The target was the peptidase C39 domain of the alpha-hemolysin translocation ATP-binding protein HlyB from Escherichia coli O157:H7.

Target sequence: MMSKCSSHNSLYALILLAQYHNITVNAETIRHQYNTHTQDFGVTEWLLAAKSIGLKAKYVEKHFSRLSIISLPALIWRDDGKHYILSRITKDSSRYLVYDPEQHQSLTFSRDEFEKLYQGKVILV

Starting nanobody, numbered sequentially along the chain: QLQLVESGGGLVQAGGSMRLSCAASRNISSYNMGWHRQAPGKQRELVAKILGGLTSYADSVKGRFTISRDNTKNTVYLQMNSLKVEDTAVYYCAALDVKTFTHYWGQGTQVTVSS

Modelled complex:
Amino acid sequence: MMSKCSSHNSLYALILLAQYHNITVNAETIRHQYNTHTQDFGVTEWLLAAKSIGLKAKYVEKHFSRLSIISLPALIWRDDGKHYILSRITKDSSRYLVYDPEQHQSLTFSRDEFEKLYQGKVILV
Amino acid sequence: QLQLVESGGGLVQAGGSMRLSCAASRNISSYNMGWHRQAPGKQRELVAKILGGLTSYADSVKGRFTISRDNTKNTVYLQMNSLKVEDTAVYYCAALDVKTFTHYWGQGTQVTVSS
């Protein structure tokens, strides 16, 4: 018995963000619909998946200096092409709190650390 | 507030099997649940996670470990087969709080695999 563990991280992020917005998602229905996708979604695929479950989502590009004004939680891309859920920025912008769906782990970055990984790509939900 | 209590750990010979349980204080059917482990001197690492019907495993345990859930008992399980000495660690159950994106953690259960 083998699961496609790493291939479902985009689905985990989608379901969690939908849950944050009180949208009930049947994980088995979503898994079945996207079963042939063994890798993480790109922007277009993520937006289509969000639309299919009724989660309003918009791709934007935001300079790092503008991040403090966006609605959170939001999906952001790392410098290696994977993504985090950015959940909170402290009022002084000294700490950036993220959830890593691949590792099932919450992380805190300093401003300098987060700026290095941040690529300007955001999905607002 | 969600409370998690792990049980089922202990000493087992390499090649053996063991089943861990994580009892939750309330319904966990919608939670992103995970098993993590931490060996002495190492960082805590994800072993397995489950959300709804989606399951995922670390490469080091794939094919040997199985995560499952019994929602009627508010319990998550980790079935561990073909155990290796390198599986020795404290195993922690975790549940993601979607409103804060932070975790509830159990206190952990020790698994020791002897050669």
């Amino acid at each position: 018995m083998m699961s496609k563990c790493s291939s479902h991280n985009s689905l985990y992020a989608l379901i969690l963000l939908a849950q944050y917005h009180n949208i009930t998602v049947n994980a088995e229905t979503i898994r079945h619909q996207y079963n042939t996708h063994t890798q993480d979604f790109g922007v277009t695929e993520w937006l289509l998946a969000a639309k299919s479950i009724g989660l309003k989502a918009k791709y934007v590009e935001k300079h790092f200096s503008r991040l403090s004004i966006i609605s959170l939680p939001a999906l952001i891309w790392r410098d290696d092409g994977k993504h985090y859920i950015l959940s909170r920025i402290t009022k002084d912008s000294s700490r950036y709190l993220v959830y890593d769906p691949e590792q099932h782990q919450s992380l805190t970055f300093s401003r300098d650390e987060f700026e290095k990984l941040y690529q300007g790509k955001v999905i607002l939900v | 507030q969600l409370q998690l209590v792990e049980s089922g750990g202990g000493l087992v010979q390499a090649g053996g099997s063991m089943r861990l349980s994580c009892a939750a204080s309330r319904n966990i059917s919608s939670y992103n649940m995970g098993w993590h482990r931490q060996a002495p001197g190492k960082q805590r690492e994800l072993v397995a996670k489950i959300l709804g019907g989606l399951t995922s495993y670390a490469d080091s345990v794939k094919g040997r470990f199985t995560i499952s859930r019994d929602n009627t008992k508010n319990t998550v399980y980790l079935q561990m087969n073909s155990l290796k000495v390198e599986d020795t660690a404290v195993y922690y159950c975790a549940a993601l709080d979607v409103k804060t994106f932070t975790h509830y953690w159990g206190q952990g259960t020790q698994v020791t695999v002897s050669s």

All structures and outcomes described here were predicted by computation, and none was measured experimentally.

The first step swapped G to N at binder position 52 and G to T at 53, in CDR2. Both glycines had grazed target A27, and the second also E28. The variant was predicted to bind on par with the starting design, which remained the baseline. Binder N52 settled against target A27 while T53 stayed peripheral, apparently adding too little to matter.

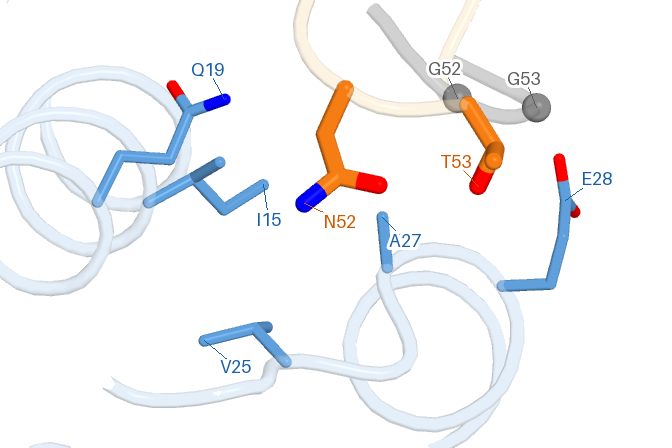
G to N at 52 and G to T at 53, with old side chains gray, new ones orange and target residues, including A27 and E28, blue. Dashes in these pictures mark polar contacts in a single prediction; the description keeps to bonds found in a majority of the models.

The second step swapped T to N at position 100, a CDR3 residue that had brushed target S87. The modelled interface was worse than the baseline's. The asparagine found no steady partner, but so faint a lost contact hardly explained the result; the branched threonine may have helped shape the loop.

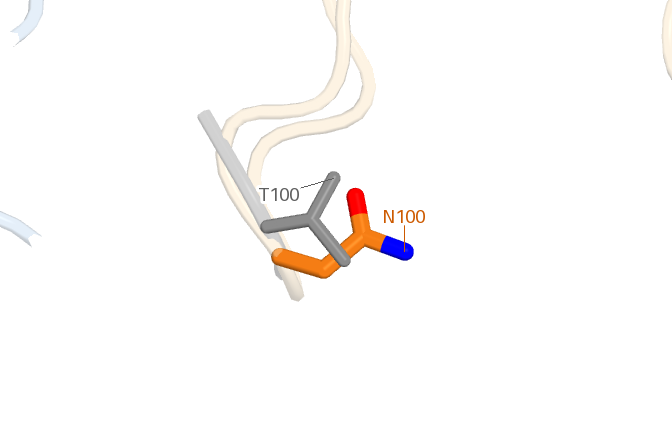
T to N at 100, with no target residue near enough to draw.

The third step paired G to T at position 53, beside target A27 and E28, with H to F at 103. The histidine had lain against target Y99, H104, Q105 and S106, hydrogen bonding to H104 and S106. Predicted engagement intensified, and this variant became the baseline. Phenylalanine kept the same neighbours without those bonds, while threonine made no lasting contact. A nonpolar ring probably suited this strand surface better, although the swap was not tested alone.

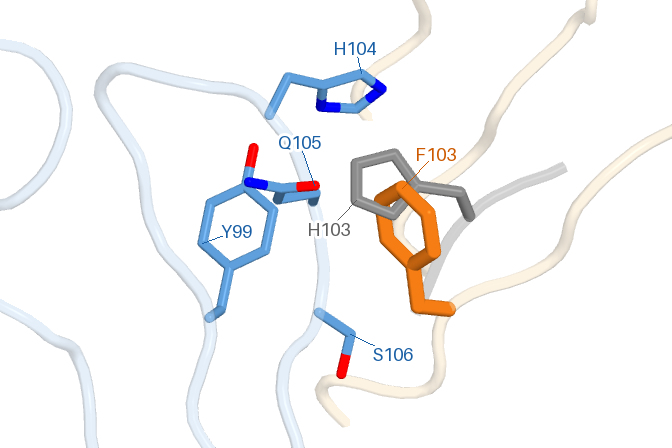
H to F at 103, with target Y99, H104, Q105 and S106.

Next came K to S at position 49, S to F at 56 and F to S at 103. The lysine had touched target Y12 and H104 and bonded to the backbone of P101 and E102; the serine had met target Y12, and the phenylalanine the strand surface. Together the swaps were computed to be binding-neutral and were not kept. The pose shifted, with binder S49 bonding to target H104, binder S103 to target S106, and binder F56 contacting target M2, C5, Y12, Y34 and H104. That new packing may have offset losses at the other two positions.

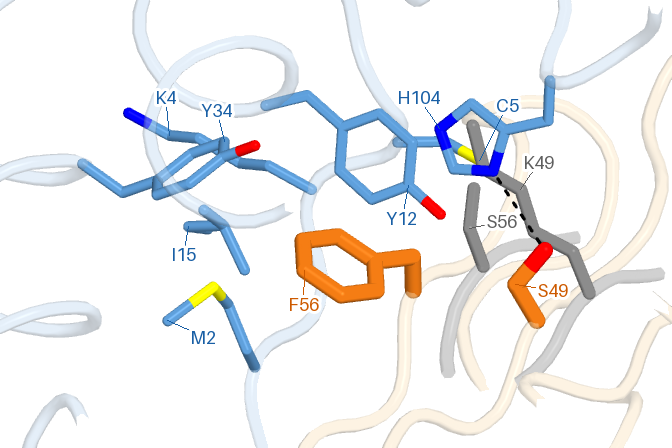
S to F at 56 and K to S at 49, with target M2, C5, Y12, Y34 and H104.

The fifth step swapped N to H at position 32, L to R at 51 and T to V at 55. On the target, the asparagine had contacted L16, Y99 and H104, the leucine I15 and L16, and the threonine, faintly, Y12. The variant was expected to bind more weakly than the baseline. Binder H32 and R51 both bonded to target Q19, but the arginine no longer covered target L16. A charge was plausibly ill suited to this hydrophobic helix face.

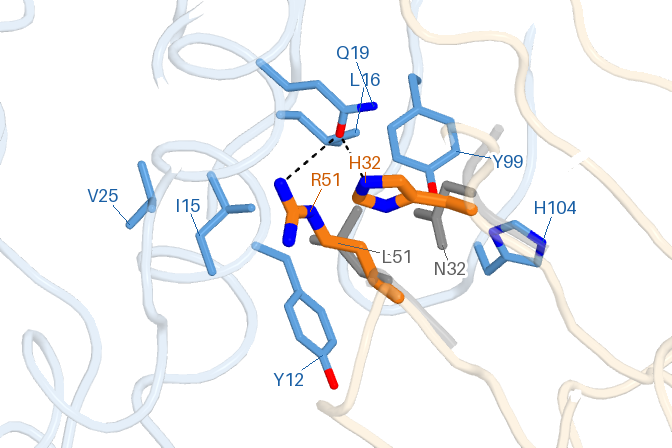
L to R at 51 and N to H at 32, with target I15, L16 and Q19.

The sixth step combined S to D at position 56, T to E at 102 and F to H at 103. The serine had rested on target Y12 and the phenylalanine on the strand surface, whereas the threonine had no regular partner. The computed interface fell below the baseline's. Binder D56 bonded to target S7 and Y12, and the glutamate stayed free. Histidine regained a bond to the target H104 backbone but lacked the packing on Y99 and Q105, a possible source of the decline.

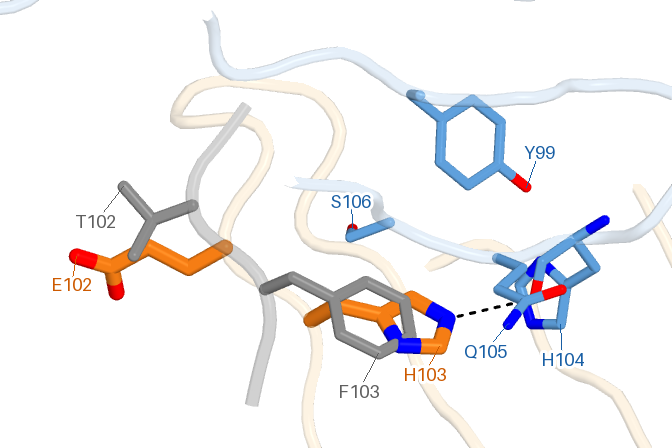
F to H at 103 and T to E at 102, with target Y99, H104, Q105 and S106.

In the seventh step, M to N at position 33 accompanied L to Y at 51 and V to M at 98. The methionine had skimmed target H104, the leucine had covered target I15 and L16, and the valine target L16, Q19 and Y20. Predicted engagement faded sharply. Tyrosine left target I15 and bonded to Y99 and the P101 backbone, while binder M98 lost target Y20. The larger side chains may have fitted the helix poorly, or the asparagine may have disturbed the nanobody's core.

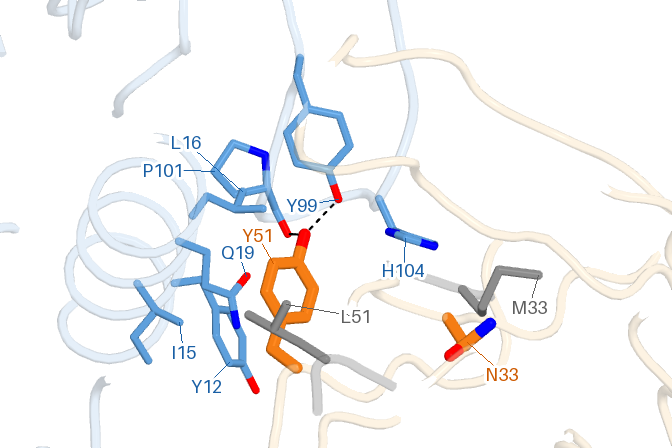
L to Y at 51 and M to N at 33, with target Y12, L16, Y99 and P101.

The eighth step swapped L to F at position 51, T to Y at 55 and F to S at 103. These residues had respectively met target I15 and L16, grazed target Y12 and covered the strand surface. In the model, the combination disfavored binding. Binder F51 retained the helix contacts and added target Y12, while the new tyrosine found no stable partner. Serine traded the ring's broad packing for hydrogen bonds to target S106, seemingly a poor exchange without a compensating ring at 56.

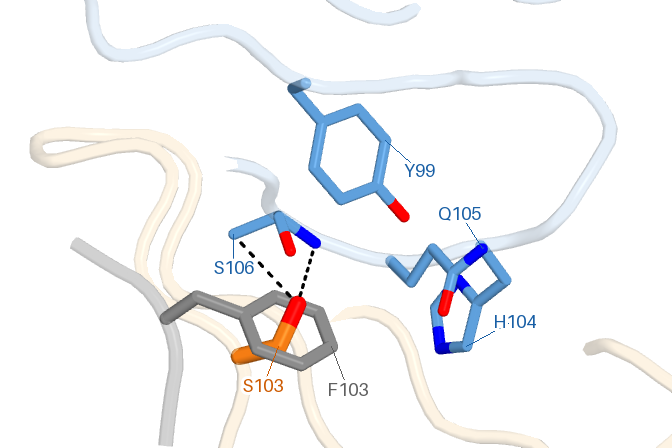
F to S at 103, with target Y99, H104, Q105 and S106.

The ninth step swapped F to L at position 101, where the ring had reached target L16, L17, Y20, P73, I85, S87 and Y99. The variant was predicted to bind slightly more strongly and became the baseline. Leucine kept only target L16, Y20, P73 and S87. The contacts did not explain the gain, though a smaller hydrophobic group may have sat more easily in this pocket.

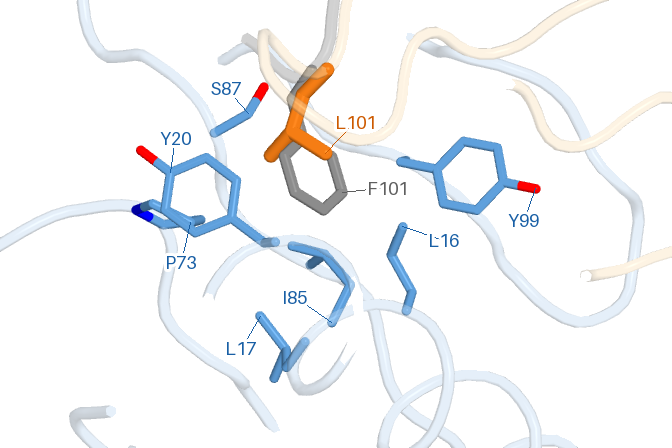
F to L at 101, with target L16, Y20, P73, I85 and S87.

The tenth step joined G to S at position 34 with F to N at 103. The glycine backbone had bonded to target H104, part of the surface beneath the phenylalanine. The predicted interface was far worse than the baseline's. Serine bonded to and pressed against target H104, while asparagine bonded to target S106 but no longer covered Y99 or H104. Crowding at 34 and loss of the ring could both have contributed.

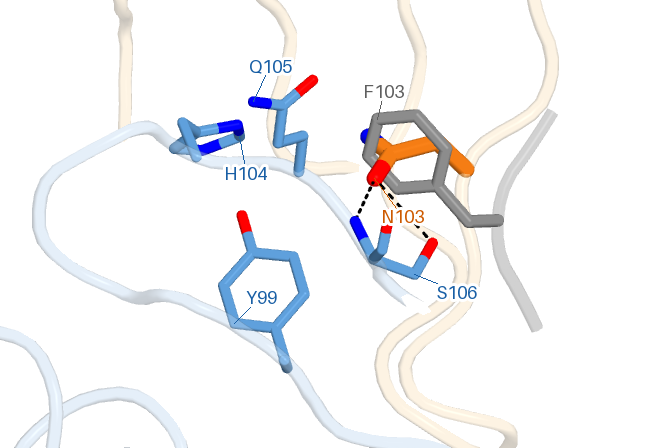
F to N at 103, with target Y99, H104, Q105 and S106.

The eleventh step altered CDR1, with S to I at position 29, N to A at 32 and M to L at 33. The serine had lacked a steady contact, the asparagine had bonded to target Q19, and the methionine had brushed target H104. Modelled engagement intensified slightly, and all three swaps entered the baseline. The new side chains scarcely reached the target, but the binder S30 backbone now bonded to target Q19, binder K49 bonded to target N9, and binder L51 met target I15. The benefit therefore seemed indirect.

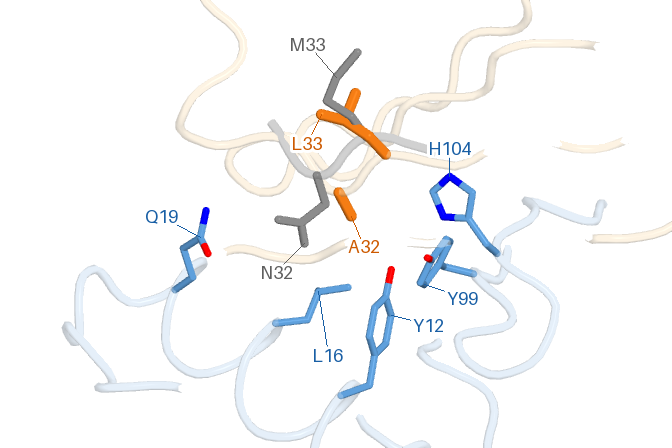
N to A at 32 and M to L at 33, with target Y12, Q19, Y99 and H104.

The twelfth step swapped S to D at position 56, L to F at 101 and T to D at 102. Only the leucine had held steady contacts, with target Y20, P73 and S87. The set was computed to be binding-neutral, so the baseline stood. Binder D56 engaged target S6, binder D102 stayed free, and phenylalanine added target L16, I85 and Y99. Wider contact at 101 again brought no evident advantage, although the aspartates clouded the comparison.

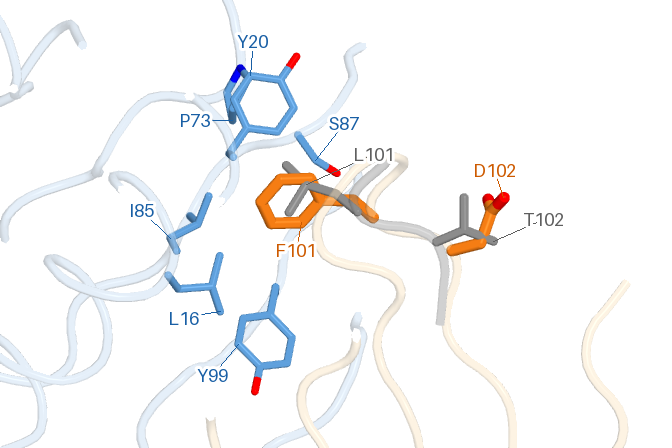
L to F at 101 and T to D at 102, with target Y20, P73, I85, S87 and Y99.

The thirteenth step swapped L to T at position 54, which had leaned on target Y12 and R31. Binding was expected to match the baseline, and the swap was not retained. Threonine made only glancing contacts, while the neighbouring binder T55 gained a backbone bond to target H8. The leucine's packing thus appeared dispensable.

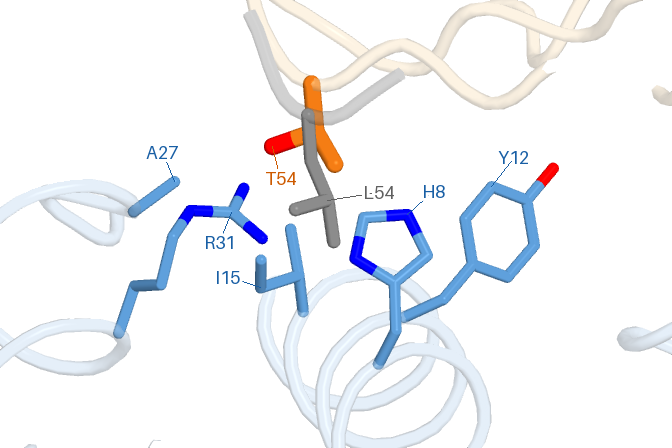
L to T at 54, with target H8, Y12, I15, A27 and R31.

The fourteenth step swapped V to E at position 98, which had nestled against target L16, Q19 and Y20. The modelled interface was poorer than the baseline's. Glutamate kept only target Q19, presumably because its carboxylate was a poor match for the nonpolar surfaces of the other two residues.

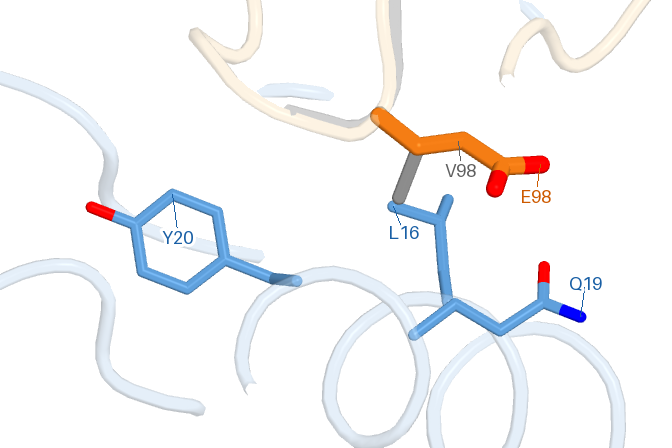
V to E at 98, with target L16, Q19 and Y20.

The fifteenth step coupled Y to S at position 31 with L to N at 51. The tyrosine had just reached target Q19, and the leucine had spanned target Y12, I15 and L16. Predicted engagement probably faded, though this was uncertain. Serine had no persistent contact, and asparagine bonded to target Q19 while giving up I15 and L16. Hydrophobic cover may again have been worth more than a polar bond.

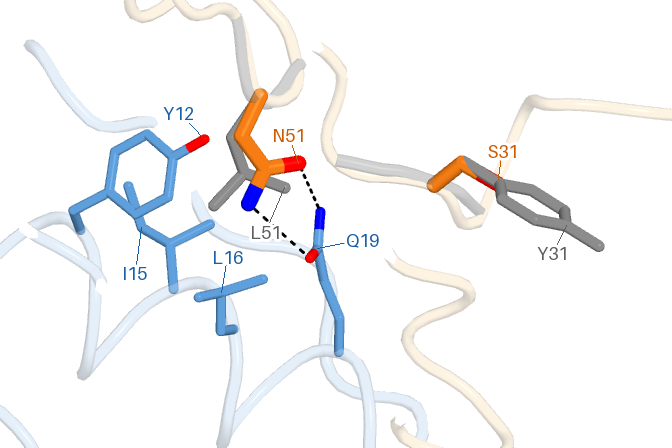
L to N at 51 and Y to S at 31, with target Y12, I15, L16 and Q19.

The sixteenth step swapped L to E at position 51, V to L at 98 and F to E at 103. The first two had flanked target L16 on the helix, and the third had covered the strand surface. The combination was predicted to disfavor binding strongly. No reliable pose emerged, so new contacts could not be assigned. Placing carboxylates at two hydrophobic contact sites was a likely cause.

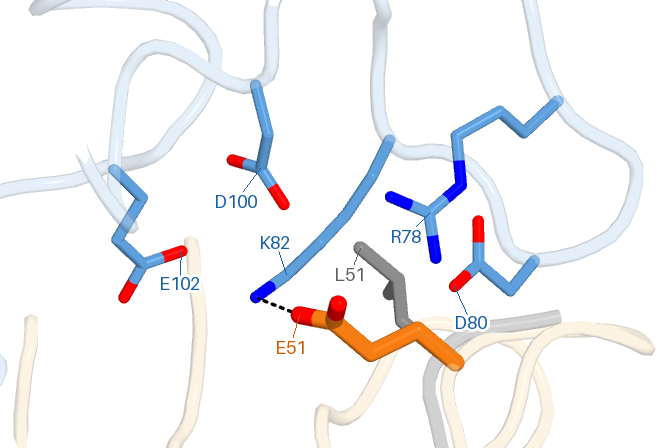
L to E at 51, with the old binder laid onto the new pose and target R78, D80, K82, D100 and E102 drawn.

The best design overall was the baseline set in the eleventh step, predicted to bind far better than the start. It carried S to I at position 29, N to A at 32, M to L at 33, G to T at 53, F to L at 101 and H to F at 103.

Final sequence: QLQLVESGGGLVQAGGSMRLSCAASRNIISYALGWHRQAPGKQRELVAKILGTLTSYADSVKGRFTISRDNTKNTVYLQMNSLKVEDTAVYYCAALDVKTLTFYWGQGTQVTVSS

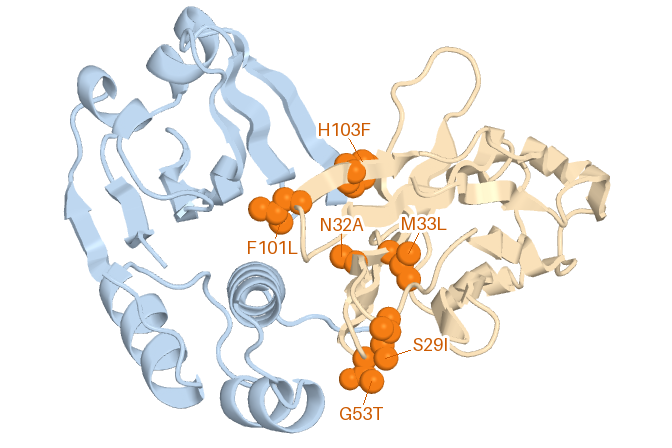
The whole final complex, with the target pale blue, the binder pale orange and side chains that differ from the start as orange spheres.

The predictions favored a binder that laid hydrophobic side chains over two target surfaces. On the helix bearing target Y12, I15, L16 and Y20, these were the aliphatic binder residues L51, L96 and V98. On the strand surface of target Y99 and H104 to S106, the preferred residue was binder F103, whose removal was tolerated only in the shifted pose with S49 and F56. Between these surfaces, leucine at 101 had a slight edge over phenylalanine. Polar contacts completed the interface: binder H36 and the backbones of G34 and A94 held target H104, while binder K49 bonded to target N9 and the backbone of P101 and E102.

The predictions argued against glutamate at 98 and asparagine at 100, each unfavorable alone, whereas position 54 tolerated threonine. Charged, polar or aromatic residues at 51 also looked best avoided, although each was tried only alongside other swaps. Across the series, new hydrogen bonds generally failed to repay the loss of well-fitted hydrophobic packing.